Editing a minibinder against a Gilliamella YokE-like PH domain-containing protein

Target sequence: MNIETRVKRILVPMVRFKIVKEKKNNTRLGKIFGIYDNSPENDSITICENGISWTTNHNNIYVLFNDIKKTSIEGDKSSENILIYLKNNQIIKLPVRGKNGRFSDIFEFLRFLDRVLSELK

Starting binder, 68 residues: NEEDEELYRLMEQDIRLVERQIREKEAEGSEAAKRAVEHLKELLVTQKKHLKIFEKFAERAERERERQ

Folding the sequences together gives this model.
């Protein structure tokens, strides 16, 4: 599976997403491909070879793609989180705030995750 | 709006791609291919659900803009 190809095709077109050109690694998640700016809350979502990390309320959170069972969207129009269902039955919330609160970026993230999961089996 | 219409089309393309992958795997016929088909069918259900949710969000957003 080529995560980098999925990043380039699905995430790069978003205005808030920037490719990391330097060869940088996250210790837990491997090579860093890019960062989504989730401002104004001073958090960001880092897309890596083996997973995703982000910060919320000064806590660092990460998830490995291989630990994900499925994803869904939180159904409240005013609160837009991706629900990440882990294989151990835990649920993690990944906020995707979009440009000016616009909901389209959260669906681009869902498209990306769906593609990754289809290719991991 | 135009951004919403483009994203809708991209989500439809994702669905058509998975439908094609299912047909290709079914033609292979191996036990591994059968398990891949089951996984892909579950993904397809999820993609269609997300598309319906996207449609609702886009409709709500359009109605809100028209009220302003």
């Amino acid at each position: 599976m080529n995560i980098e190809t999925r990043v380039k095709r699905i995430l790069v077109p978003m205005v808030r997403f920037k490719i990391v050109k330097e060869k940088k690694n996250n210790t837990r998640l491997g090579k860093i491909f890019g960062i989504y700016d989730n401002s104004p809350e001073n958090d960001s979502i880092t897309i890596c070879e083996n997973g995703i990390s982000w910060t919320t309320n000064h806590n660092n959170i990460y998830v490995l793609f291989n630990d994900i069972k499925k994803t869904s969207i939180e159904g409240d129009k005013s609160s837009e989180n991706i629900l990440i269902y882990l294989k151990n039955n835990q649920i993690i919330k990944l906020p995707v705030r979009g440009k000016n609160g616009r909901f389209s970026d959260i669906f681009e993230f869902l498209r990306f995750l769906d593609r990754v999961l289809s290719e991991l089996k | 709006n135009e951004e919403d219409e483009e994203l809708y089309r991209l989500m439809e393309q994702d669905i058509r791609l998975v439908e094609r992958q299912i047909r290709e795997k079914e033609a292979e016929g191996s036990e591994a291919a059968k398990r891949a088909v089951e996984h892909l069918k579950e993904l397809l259900v999820t993609q269609k659900k997300h598309l319906k949710i996207f449609e609702k969000f886009a409709e709500r957003a359009e109605r809100e803009r028209e009220r302003q």

The binder's two helices meet a helical stretch of the target running from Phe103 to Ser118, bordered by strand and loop residues. All structures and outcomes here are computed predictions, not laboratory measurements. Edits are always to the binder, and residues numbered 70 or higher are the target's. The starting binder is the current lead until another replaces it.

Trial 1 changes Met11 to His and Arg65 to Val. Met11 rests against target Phe107 and Arg111; Arg65 has no stable contact. Is the binder predicted to bind better or worse?

Result: Much worse. His11 keeps both neighbours and hydrogen-bonds to Glu108, while Val65 stays clear. A polar ring may suit Phe107 poorly, and valine may weaken the helix.

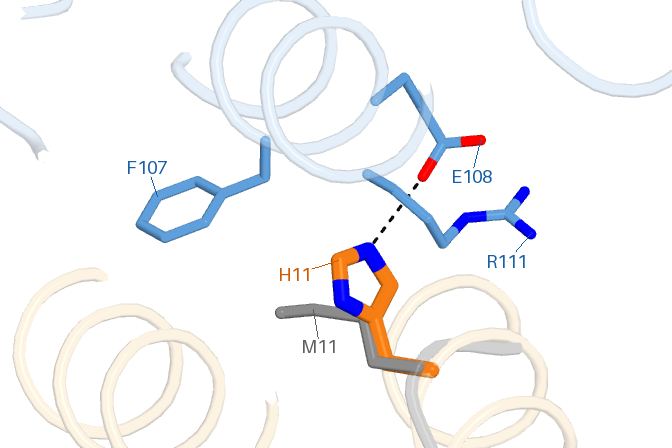
Met11 to His near target Phe107, Glu108 and Arg111, with the old side chain gray, the new orange and target residues blue. The close-ups each come from a single predicted structure, whose polar contacts are dashed; a bond that most other predictions lack is treated as absent in the text.

Trial 2 changes Ile53 to Val and Phe57 to His. Both touch target Phe107, and Phe57 also meets Phe103. What happens to predicted binding?

Result: It weakens. Those contacts survive and Val53 adds Ile73, but smaller, less hydrophobic side chains probably cover the two rings less well.

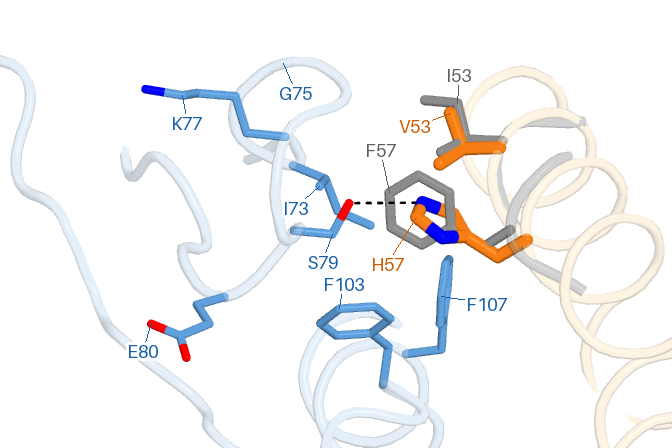
Ile53 to Val and Phe57 to His near target Ile73, Phe103 and Phe107.

Trial 3 changes Phe54 to Ala and Phe57 to Leu, both of which lie against target Phe103 and Phe107. True or false: this variant is predicted to bind less tightly than the current lead.

Result: True, by a wide margin. Ala54 still reaches both rings, but Leu57 loses Phe103. Removing two aromatics likely leaves this patch underfilled.

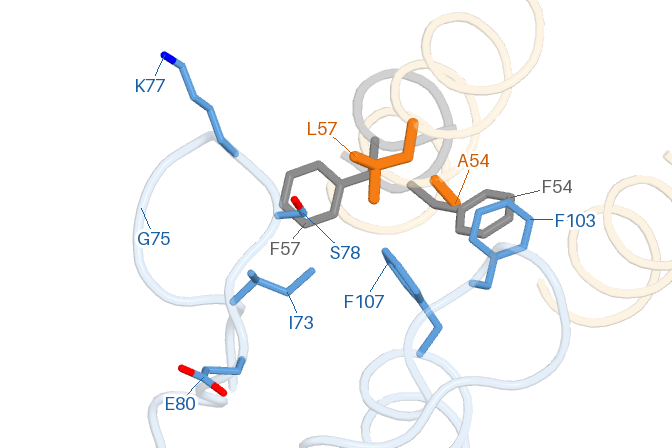
Phe54 to Ala and Phe57 to Leu near target Phe103 and Phe107.

Trial 4 changes Leu17, which leans on target Arg115, to Met, and Ala58, which grazes Phe103, to Asn. What is the predicted verdict?

Result: Unfavourable; binding goes down. Met17 leaves Arg115 and only brushes target Arg9, while Asn58 still grazes Phe103. The lost packing or asparagine's poor helix preference could be responsible.

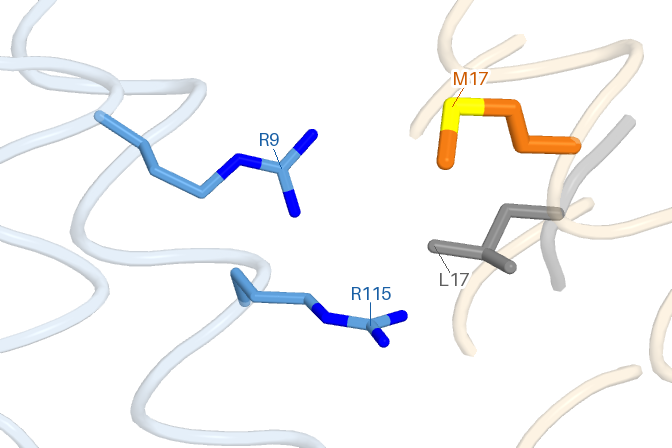
Leu17 to Met near target Arg9 and Arg115.

Trial 5 changes Asp4 to Tyr and Phe57 to Trp. Asp4 forms a salt bridge with target Arg102; Phe57 touches Phe103 and Phe107. Could you tell me whether predicted affinity improves?

Result: Yes, and this becomes the current lead. Tyr4 trades the bridge for packing on Phe103. Trp57 keeps both rings and adds Ile73, Lys77, Ser78 and Ser79. More buried surface plausibly helps, though neither edit is tested alone.

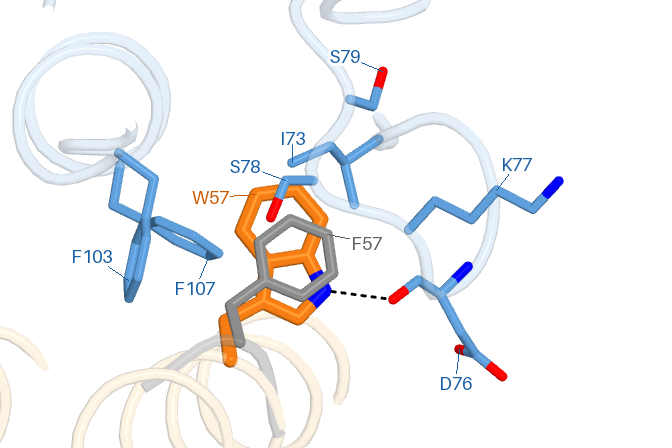
Phe57 to Trp near target Ile73, Lys77, Ser78, Ser79, Phe103 and Phe107.

Trial 6 changes Leu7 to Arg and Leu10 to Gly. The leucines touch target Ser104 and Arg111, respectively. Should we expect better or worse binding?

Result: Far worse. Arg7 meets Phe103 and pairs with Glu108, and Gly10 makes a backbone hydrogen bond to Arg111. These apparently cannot replace leucine packing, and glycine may loosen the helix.

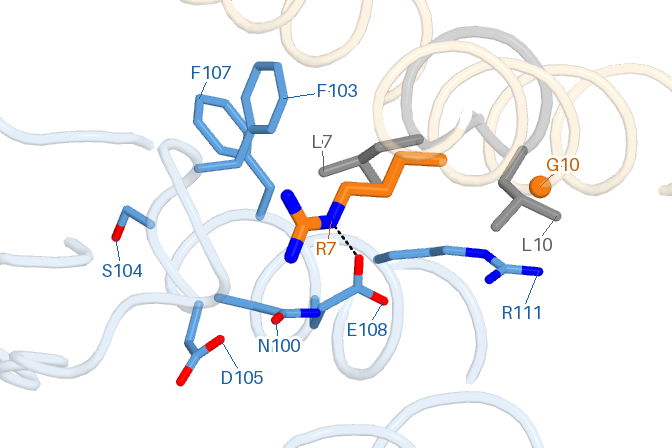
Leu7 to Arg and Leu10 to Gly near target Phe103, Ser104, Glu108 and Arg111.

Trial 7 changes Leu43 to Ile and His50 to Asp. Leu43 contacts target Asp114, Leu117 and Ser118; His50 touches Thr71 and Leu110 and hydrogen-bonds to Asp114. What happens to modelled binding?

Result: It is roughly unchanged, so the current lead stays. Ile43 keeps the same neighbours. Asp50 touches Ser72 and Leu110 and hydrogen-bonds to the Ile73 backbone, perhaps offsetting repulsion from nearby Asp114.

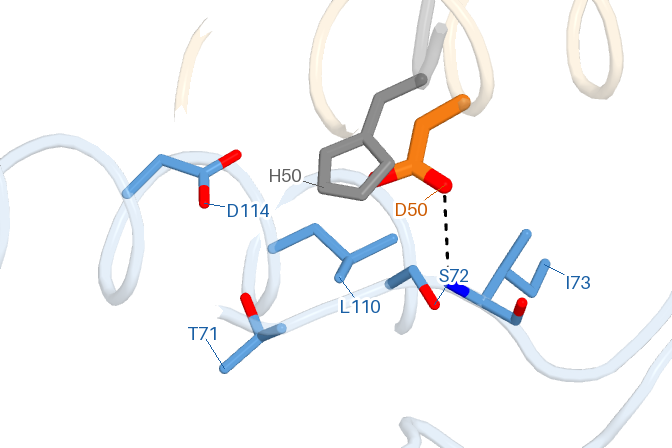
His50 to Asp near target Ser72, Ile73, Leu110 and Asp114.

Trial 8 changes Gln21 to Met and Glu55 to Gln. Gln21 hydrogen-bonds to the backbone of target Ser118; Glu55 has no lasting contact. True or false: the variant is predicted to bind less tightly.

Result: False; it is predicted to bind more tightly and becomes the current lead. Met21 packs against Ser118, and Gln55 stays off the target. Nonpolar packing may be worth more than an exposed hydrogen bond, but removing a charge could also contribute.

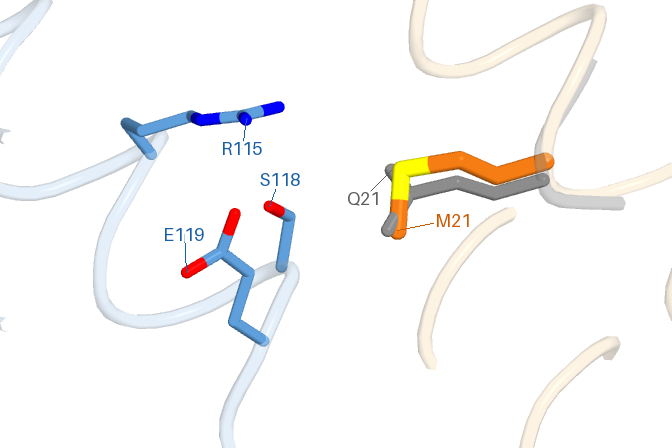
Gln21 to Met near target Arg115, Ser118 and Glu119.

Trial 9 changes Leu7 to Phe and Ala61 to Val. Leu7 sits against target Ser104 and Glu108, and Ala61 against Phe103. What verdict do the predictions give?

Result: Strongly unfavourable. Phe7 contacts Phe107, Glu108 and Arg111, while Val61 loses Phe103. Binder Met11, Leu17 and Met21 also lose contacts, suggesting that the added bulk disturbs the first helix's fit.

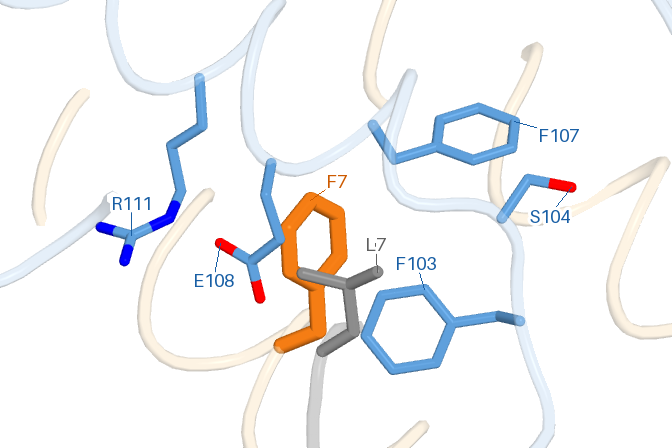
Leu7 to Phe near target Ser104, Phe107, Glu108 and Arg111.

Trial 10 changes Leu7, again beside target Ser104 and Glu108, to Lys, and Lys56, which has no stable contact, to Phe. Does predicted affinity improve?

Result: No, it drops sharply. Lys7 touches Phe103 and forms a salt bridge with Glu108, and Phe56 reaches Lys77. The binder shifts, however, and Met11 loses Phe107. Leucine's compact nonpolar shape may matter more than charge pairing.

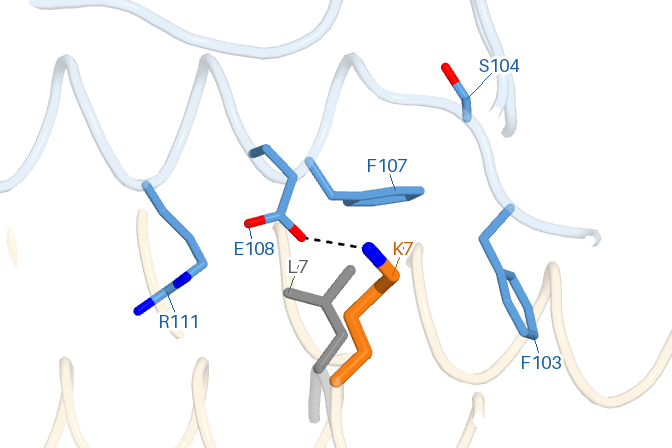
Leu7 to Lys near target Phe103, Ser104 and Glu108.

Trial 11 changes His50 to Trp and Trp57 to Met. His50 contacts target Thr71, Leu110 and Asp114; Trp57 spans Ile73, Lys77 to Ser79, Phe103 and Phe107. Is predicted binding better or worse?

Result: Much worse. The binder cannot be placed reliably, so new contacts are unknown. Crowding at position 50 and the lost ring at 57 are both possible causes.

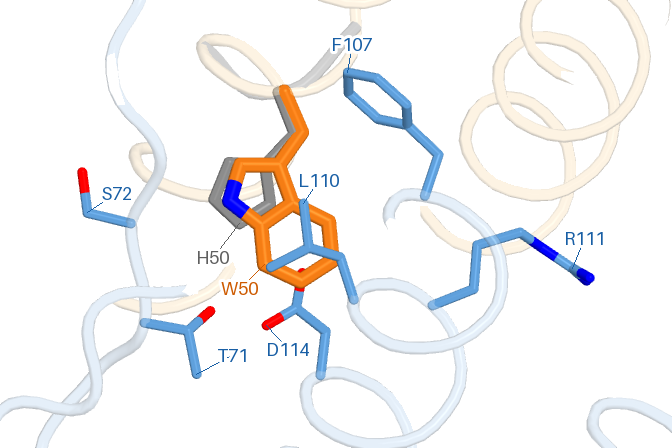
His50 to Trp, overlaid on the earlier design's pose, near target Thr71, Leu110 and Asp114.

Trial 12 changes Trp57 to Phe and Arg60 to Glu. Trp57 bridges the target's Lys77 loop and both phenylalanines; Arg60 touches Lys77. What happens to predicted binding?

Result: Very little, and the current lead stays. Phe57 contacts Asp76, Lys77, Phe103 and Phe107, and Glu60 still touches Lys77. Either large hydrophobic ring may suffice, although Glu60's opposite charge to Lys77 could mask a loss.

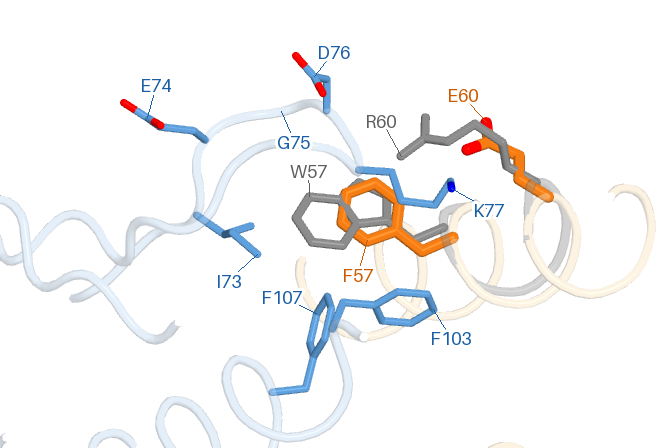
Trp57 to Phe and Arg60 to Glu near target Asp76, Lys77, Phe103 and Phe107.

Trial 13 changes Tyr4 to Asp and Ala61 to Gly. Both currently touch target Phe103. True or false: predicted binding is less tight.

Result: True, far less. Asp4 regains the Arg102 salt bridge, but neither position holds Phe103. Uncovering that ring is a likely cost, as is glycine's flexibility.

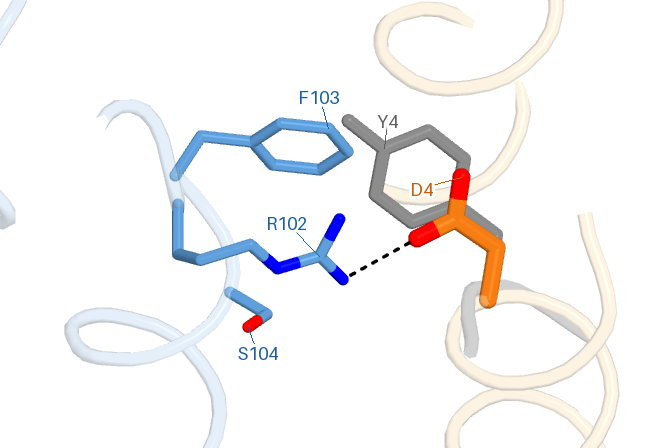
Tyr4 to Asp near target Arg102, Phe103 and Ser104.

Trial 14 changes Leu40, which touches target Ser118, to Ala, and Arg60, which touches Lys77, to Phe. What is the verdict on modelled binding?

Result: Very unfavourable. Phe60 keeps Lys77, but Ala40 loses the target, and binder Leu17 and Met21 lose their contacts too. Leu40 may brace this end of the interface.

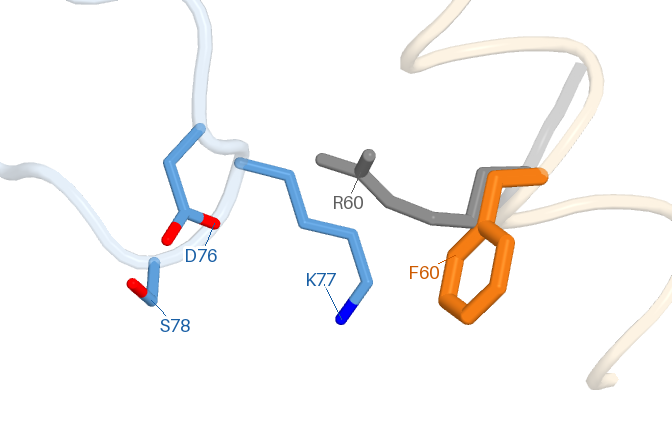
Arg60 to Phe near target Asp76, Lys77 and Ser78.

Trial 15 changes Glu3 to Asp and Trp57 to Thr. Glu3 pairs with target Arg102 and hydrogen-bonds to Ser104; Trp57 covers the phenylalanines and adjoining loop. Would you expect affinity to improve?

Result: No, predicted affinity falls steeply, and no dependable pose emerges. Threonine is probably too small to replace the ring, and the shorter Asp3 may add to the loss.

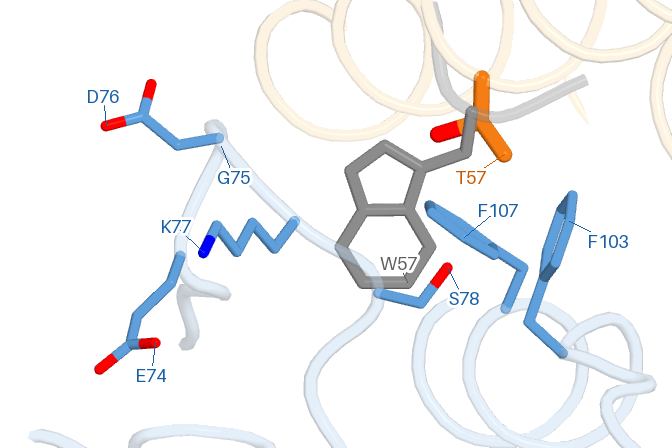
Trp57 to Thr, overlaid on the earlier design's pose, near target Lys77, Phe103 and Phe107.

Trial 16 changes Asp14 to Asn and Leu40 to Tyr. Asp14 forms a salt bridge with target Arg111, and Leu40 rests on Ser118. Is binding predicted to be better or worse?

Result: Far worse. Asn14 only skims Arg111 and Arg115, and Tyr40 hardly reaches Ser118. Neutral asparagine cannot keep the bridge, and tyrosine may fit poorly where leucine sat.

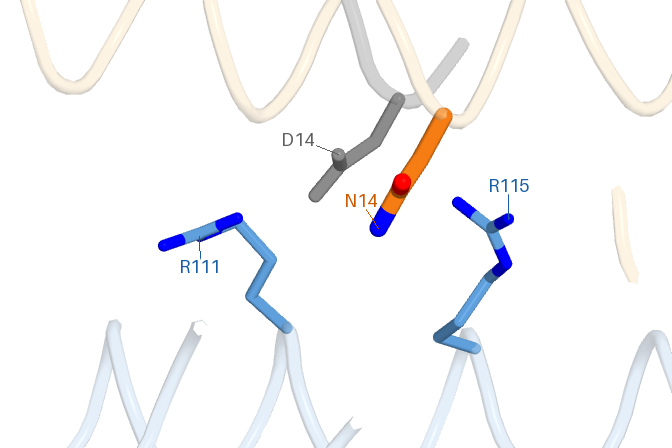
Asp14 to Asn near target Arg111 and Arg115.

The best design is that of trial 8, carrying Asp4 to Tyr, Gln21 to Met, Glu55 to Gln and Phe57 to Trp. It is predicted to bind far better than the start, with a confidently modelled interface.

Final sequence: NEEYEELYRLMEQDIRLVERMIREKEAEGSEAAKRAVEHLKELLVTQKKHLKIFQKWAERAERERERQ

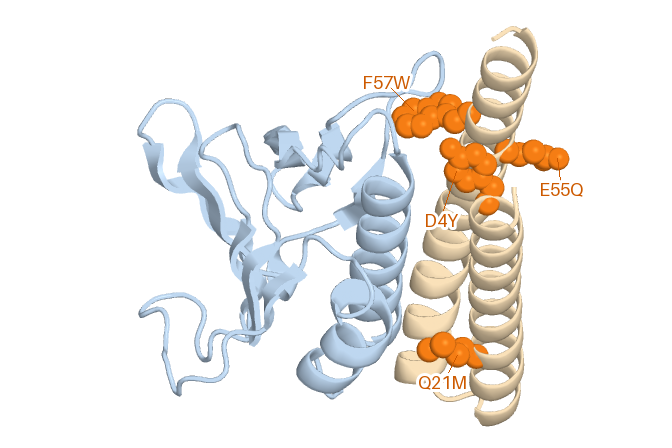
The final complex, with the target pale blue, the binder pale orange and side chains that differ from the start as orange spheres.

What does this target want? Since edits come in pairs, single-position preferences are inferences. The predictions favor hydrophobic cover over target Phe103 and Phe107: Trp or Phe at binder position 57, supported by Tyr4, Met11, Ile53, Phe54 and a small Ala61. They favor leucines at 7 and 10, an acidic Asp14 facing target Arg111, and nonpolar Leu17, Met21 and Leu40 around target Arg115 and Ser118. Position 50 appears to accept His or Asp, 43 Leu or Ile, and 60 Arg or Glu. They disfavor smaller or more polar replacements around the phenylalanines, glycine in the helices, charge or extra bulk at 7, and giving up nonpolar packing to gain a salt bridge.